Interviewer: The target is ketohydroxyglutarate aldolase from Chryseobacterium: MKSNIVLTINEMSIHKLDTIVDKLEELGMSVDNVFEFGVIIGTMESNDVGELKTIKEVDSFTVDAQISLPPSDENVQ

The starting nanobody, numbered sequentially along its chain, is: EVQLVESGGGLVQTGDSLRLSCAASGSTDPPGIMAWFRQAPGKQRELVARVDPDGRTAYADFAKVRFTISRDTAKQTVYLQMSSLRPEDTAVYYCAVFGTRGVYWGQGTQVTVSS

Computed backbone of the complex, before any changes:
Amino acid sequence: MKSNIVLTINEMSIHKLDTIVDKLEELGMSVDNVFEFGVIIGTMESNDVGELKTIKEVDSFTVDAQISLPPSDENVQ
Amino acid sequence: EVQLVESGGGLVQTGDSLRLSCAASGSTDPPGIMAWFRQAPGKQRELVARVDPDGRTAYADFAKVRFTISRDTAKQTVYLQMSSLRPEDTAVYYCAVFGTRGVYWGQGTQVTVSS
Repeated sequence: MKSNIVLTINEMSIHKLDTIVDKLEELGMSVDNVFEFGVIIGTMESNDVGELKTIKEVDSFTVDAQISLPPSDENVQ
Repeated sequence: EVQLVESGGGLVQTGDSLRLSCAASGSTDPPGIMAWFRQAPGKQRELVARVDPDGRTAYADFAKVRFTISRDTAKQTVYLQMSSLRPEDTAVYYCAVFGTRGVYWGQGTQVTVSS
């Protein structure tokens, strides 16, 4: 199961944004958008979202669970 | 989706204050990051300030002393209080929401500061 994530990078860390993106990708985030003012949008496995807390450069993050339908439609009941 | 409507722009004099408002309609659940950007002629769009759903703020260096961002979550509205305006603040000011389901932009409101 995947989660959609929007996160912010603290002001002191924006100069190393490329490095932070690499860290996020190593934790399993698929990065969809990187904004040079310190906002990153992406997806990752819902079980791995807690790993974002290990990155001190991340100020906050907002999580919205994606519903991934397997071959069966009944999962959304 | 989310629609954003900015208001409060106009022509003012150097030293004046101005308050911009931006109302979001539609669902922002879960709440996103709200922000103000500006774009002067011939320049790239730049962050002015942003506010997280938890109320944490960040400002561009030029804005840290003179501008204040705030949000009213019940009204889904973000504000930018601008003080001590200067001619270099002349720009189109855009409201934005950065949400888990996408990024939404308003159409912009013109702020013109004359000397």

Designer: All structures and effects on binding here are computed, not measured, and rest on how a structure prediction model rates the interface.

Interviewer: What does P31V/R56G/F98T do to the nanobody?

Designer: The calculation disfavors it. Originally, binder F98 rests against target F35, F37 and V39, binder R56 hydrogen-bonds to the backbone of target D59, and binder P31 grazes target T62. The candidate cannot be placed reliably, and the mutations' effects cannot be separated.

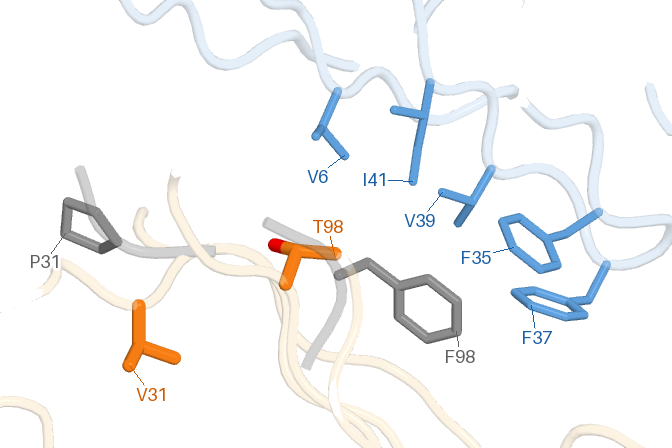
F98T and P31V are shown with target V6, F35, F37, V39 and I41, with old side chains gray, new ones orange and target residues blue. In every panel, a dashed line is a polar contact in that particular model; the text counts only contacts that most of the models share.

Interviewer: And F98A alone?

Designer: It is expected to be a weaker binder than the start. No dependable pose emerges, but alanine is probably too small to cover the hydrophobic patch of target F35, F37 and V39. The starting sequence remains the working design.

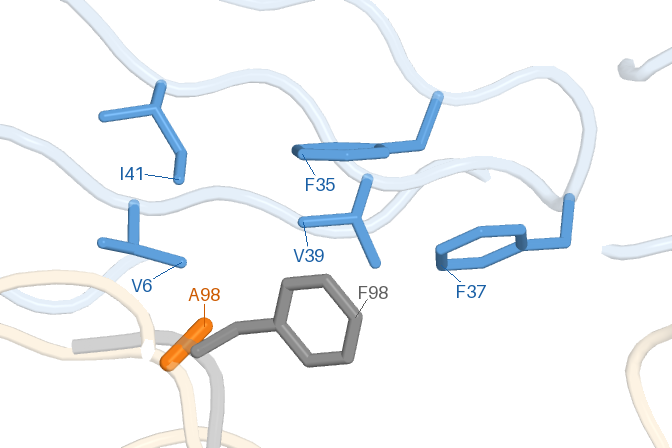
F98A is shown with target F35, F37 and V39.

Interviewer: How does D29Y/G32L/V103L fare?

Designer: It is superior by the score and becomes the working design. In CDR1, L32 reaches target I67, where glycine had no lasting contact, while position 29 has no steady partner before or after. In CDR3, position 103 leaves target F35 and only brushes target S72 and V76. The pose shifts, bringing binder E1, V2 and F37 against target S68, I67 and V76 respectively, and parting binder P30 from target D64. Covering the nonpolar I67 may help, but no single mutation can take the credit.

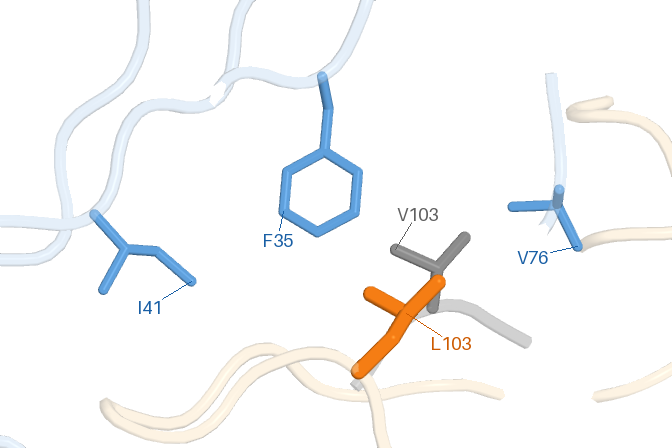
V103L is shown with target F35, I41 and V76.

Interviewer: What about P31Y/F98Q/Y104D?

Designer: This is expected to be a much weaker binder. Polar side chains replace two aromatics: binder F98, on target F35, F37 and V39, and binder Y104, on target L69 and P70. Lost hydrophobic packing is a plausible cause, though the pose is unresolved and P31Y may contribute.

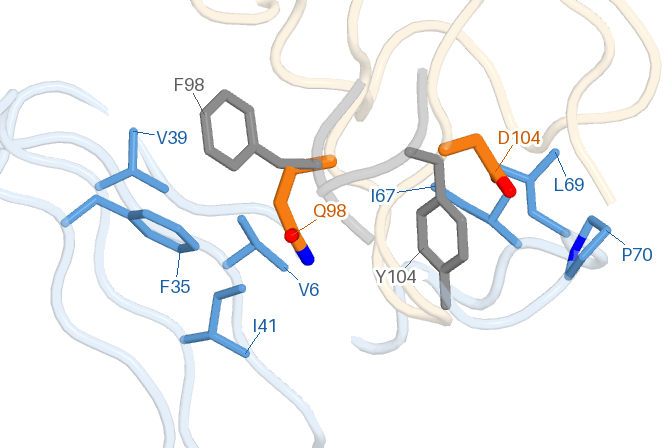
F98Q and Y104D appear with target F35, V39, L69 and P70.

Interviewer: And Y104I by itself?

Designer: It is inferior by the score. Tyrosine lies against target L69 and P70, and the isoleucine candidate has no trustworthy placement. Being hydrophobic seems insufficient here; the broad ring may suit this loop better.

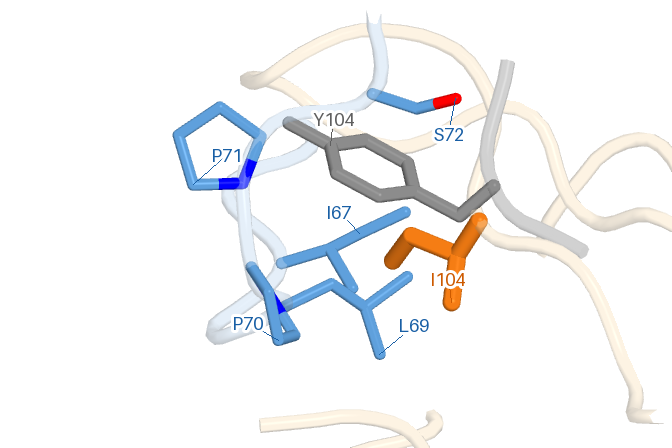
Y104I appears with target I67, L69 and P70.

Interviewer: What comes of D52N/G99A/T100G?

Designer: The calculation strongly disfavors it. In the working design, D52 hydrogen-bonds to target T8 and S60, and G99 skims target V6, I41, A65 and I67. Binder T100 nestles against target N4, V6 and A65, pairing backbones with A65. Glycine would remove that side-chain packing and loosen the loop, but with no clear pose the cause stays open.

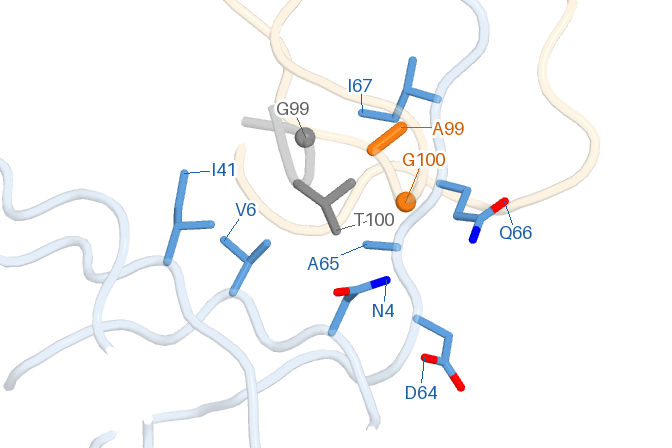
T100G and G99A are drawn with target N4, V6, A65 and I67.

Interviewer: How about P31A/L32W/A58M?

Designer: It is about level by the score, so the working design stays. Binder M58 keeps alanine's contact with target E11 and adds target I14 and F37. However, W32 loses leucine's hold on target I67, and A31 still only grazes target T62. Binder E1 and V2 also leave target S68 and I67, and binder D52 loses its hydrogen bond to target T8. Gains and losses may cancel.

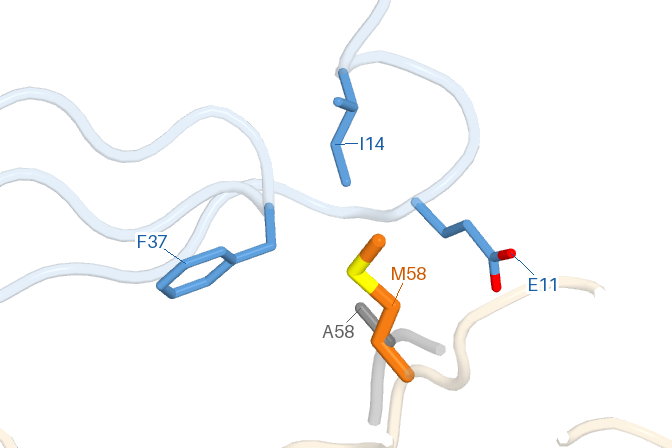
A58M is drawn with target E11, I14 and F37.

Interviewer: What does F98I do?

Designer: It is expected to be a much stronger binder, and it is carried forward. Isoleucine stays against target F37 and V39 while giving up target F35, and binder R50 gains a hydrogen bond to the backbone of target G38. Given alanine's result, and the threonine and glutamine combinations, I infer that this site prefers a substantial hydrophobic side chain, with a compact branched one fitting better than a ring.

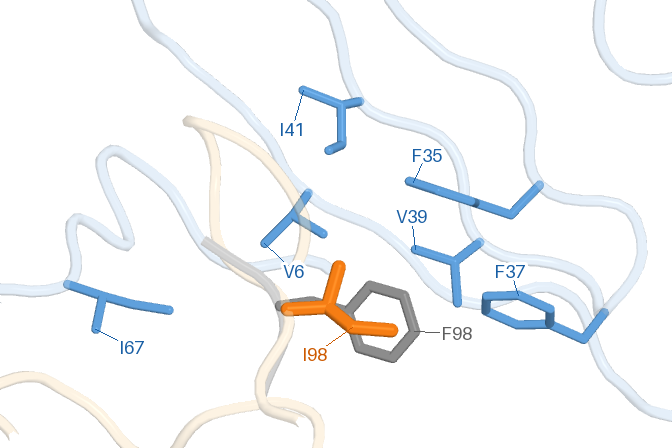
F98I is shown with target F35, F37 and V39.

Interviewer: And D52N/T100G/G102R?

Designer: That candidate is far inferior by the score. It alters binder D52, the partner of target T8 and S60, and strips the T100 side chain from its niche among target N4, I5, V6, D64 and A65. It also puts a bulky charge where binder G102 lightly meets target I41. Any of these could matter, and there is no reliable pose to distinguish them.

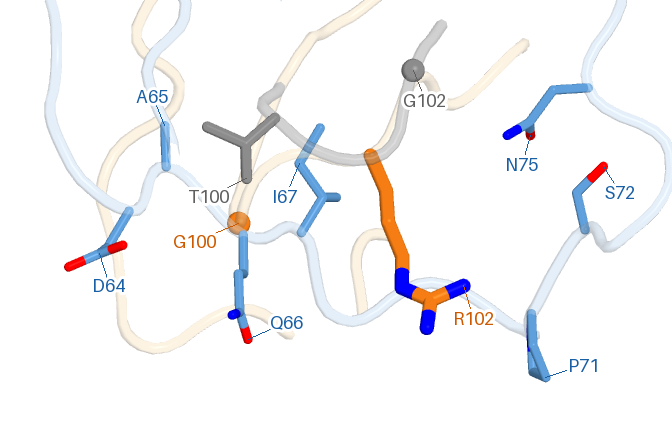
T100G and G102R appear with target D64, A65, Q66 and I67.

Interviewer: What happens with T100D alone?

Designer: It is heavily disfavored by the calculation. Threonine sits against target I5, V6 and A65, among others, and hydrogen-bonds to the A65 backbone. The new placement is uncertain, but aspartate would bring a negative charge into a partly nonpolar niche beside target D64, itself negative.

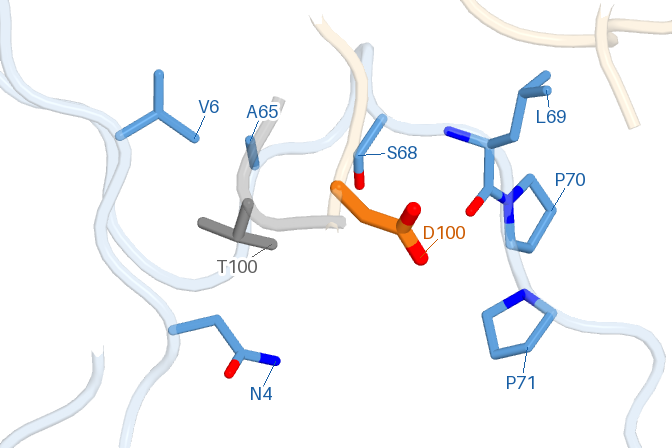
T100D appears with target N4, V6 and A65.

Interviewer: And L103I?

Designer: The calculation favors it, and it joins the working design. Both side chains lean on target F35, so the contacts do not explain the gain. Branching nearer the backbone might suit the local shape.

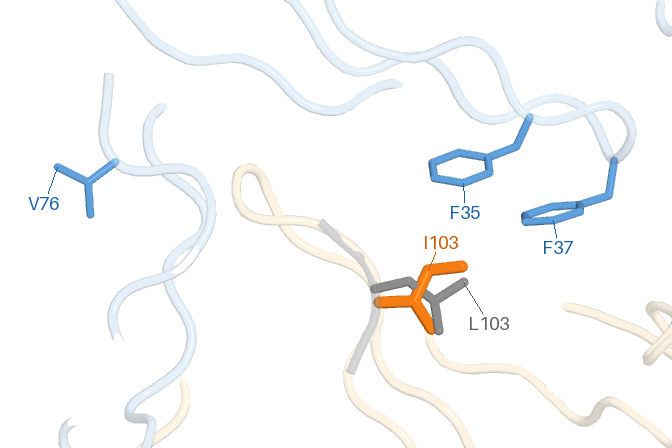
L103I is drawn with target F35, F37 and V76.

Interviewer: How does D54G/R101L/I103L compare?

Designer: A weaker binder is expected. Binder position 54 loses its faint touch on target D59 and S60, 101 has no steady partner either way, and 103 stays on target F35. Elsewhere, binder I33 gains target V6 while binder Y104 loses target I67. Undoing L103I plausibly accounts for some of the decline.

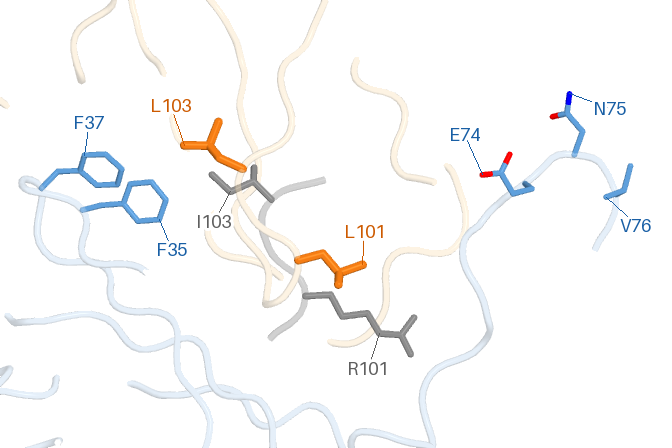
I103L and R101L are shown with target F35, F37 and V76.

Interviewer: What about D52N/P53L/I103L?

Designer: By the score it is greatly inferior, and its pose is undetermined. Binder D52 lies near target D59, so asparagine might ease charge repulsion, but it could also disturb the hydrogen bonds to target T8 and S60. P53L removes a rigid proline that brushes target S60 and T62, and I103L again reverses a favored mutation.

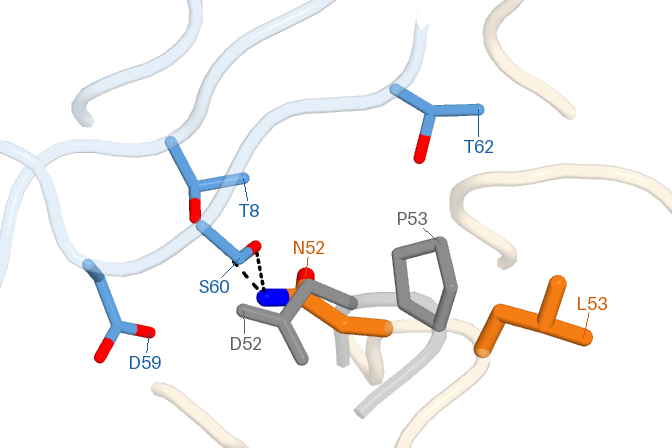
D52N and P53L are shown with target T8, D59, S60 and T62.

Interviewer: What is the call on P30I?

Designer: It is expected to be a far weaker binder. Proline fits against target T62 and A65, whereas isoleucine finds no lasting contact, and binder V97 also comes away from target I67. The proline ring may both supply packing and hold CDR1 in shape.

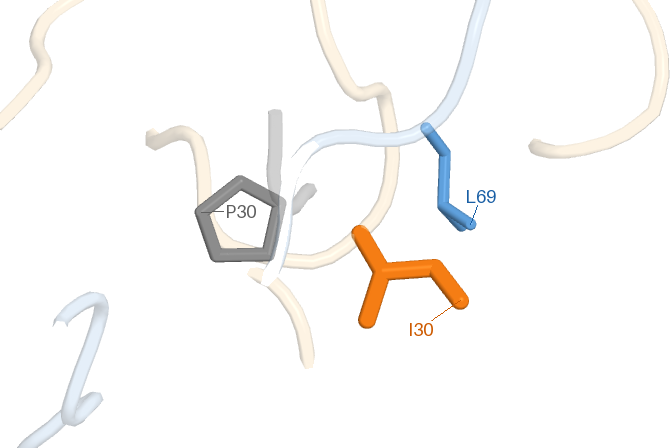
P30I is drawn with target L69.

Interviewer: How does T100D fare now that the working design carries I103?

Designer: Again the calculation strongly disfavors it. Threonine still occupies the niche around target V6, D64 and A65, and the aspartate candidate has no convincing pose. The same charge mismatch would explain both results.

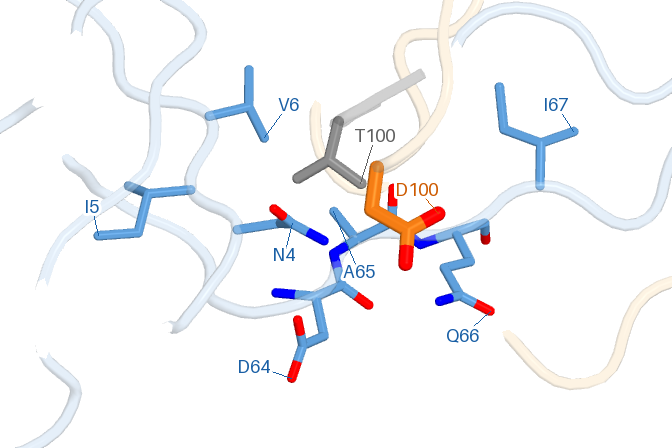
T100D is shown with target N4, I5, V6, D64 and A65.

Interviewer: And G99R?

Designer: It is far inferior by the score. Glycine only skims target V6, I41, A65 and I67, while arginine lies against target D64 and Q66 and forms a salt bridge with D64. But the pose moves: binder L32 trades target I67 for V6, T62 and D64, binder V2 also loses I67, and binder D52 stops packing against target T8. Making room for arginine apparently costs more than the salt bridge returns.

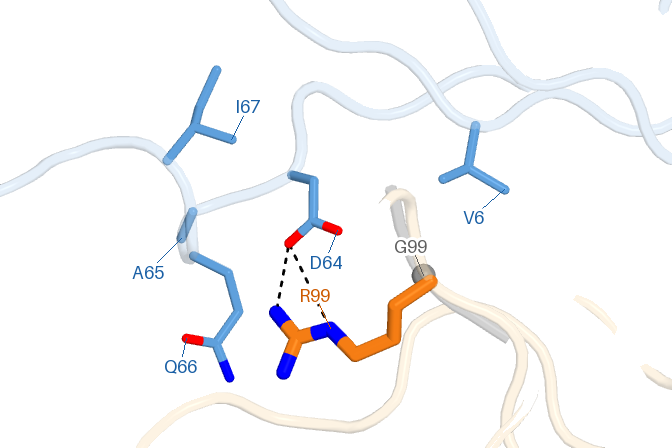
G99R appears with target D64, Q66 and I67.

Interviewer: What does R101L do on its own?

Designer: The calculation has no real preference, and the working design keeps R101. Neither side chain holds a steady target contact. This suggests that the decline with D54G/R101L/I103L comes from the other mutations.

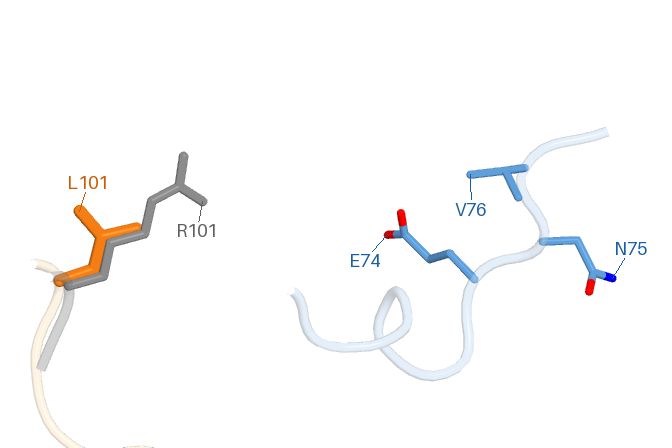
R101L appears with target E74, N75 and V76.

Interviewer: And P30I/D52N/I103L?

Designer: A much weaker binder is expected. The mutations affect binder P30 on target T62 and A65, binder D52 on target T8 and S60, and binder I103 on target F35, and no credible pose results. Isoleucine at 30 and leucine at 103 are each disfavored separately, so the role of D52N remains unclear.

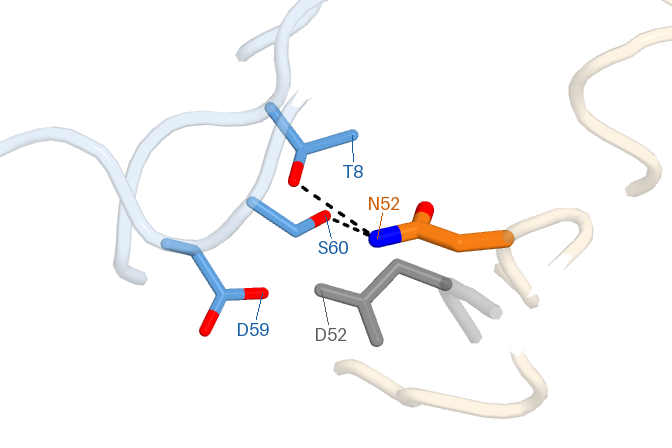
D52N is drawn with target T8, D59 and S60.

Interviewer: Which design is best overall?

Designer: The one carrying D29Y/G32L/F98I/V103I. It is expected to be a much stronger binder than the start, with moderate confidence in its predicted interface. Its sequence is: EVQLVESGGGLVQTGDSLRLSCAASGSTYPPLIMAWFRQAPGKQRELVARVDPDGRTAYADFAKVRFTISRDTAKQTVYLQMSSLRPEDTAVYYCAVIGTRGIYWGQGTQVTVSS

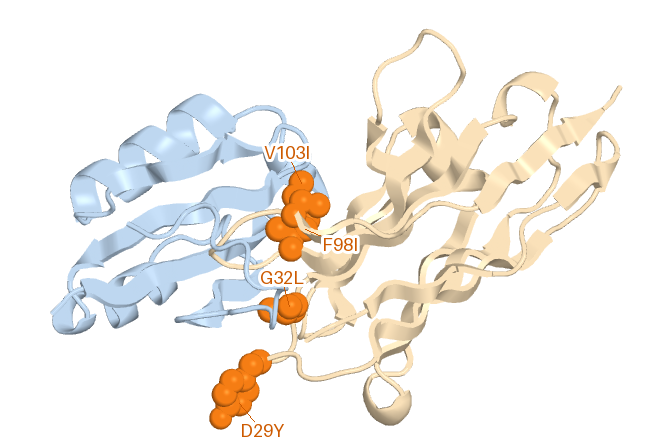
The whole final complex shows the target in pale blue, the binder in pale orange and the side chains that differ from the start as orange spheres.

Interviewer: What does this target want from a binder?

Designer: The predictions favor well-fitted hydrophobic cover on two surfaces. Target F35, F37 and V39 take isoleucines at binder 98 and 103, supported by binder I33, F37 and L47. The target stretch from T62 to L69 takes proline at binder 30, leucine at 32 and tyrosine at 104, though leucine's benefit is never isolated.

They also favor keeping the polar anchors. Binder T100 combines snug packing with hydrogen bonds to target A65. In CDR2, R50 bonds to the target backbone at I9, F37 and G38, D52 to target T8 and S60, and R56 pairs with target D59. Every candidate with D52N is strongly disfavored, though always alongside other mutations.

The calculations argue against a tiny or, less certainly, polar residue at binder 98, a large one such as arginine at 99, a negative charge at 100, and isoleucine in place of the rings at 30 and 104. A new contact, even a salt bridge, is not predicted to pay off just by being there; it has to fit with the packing around it.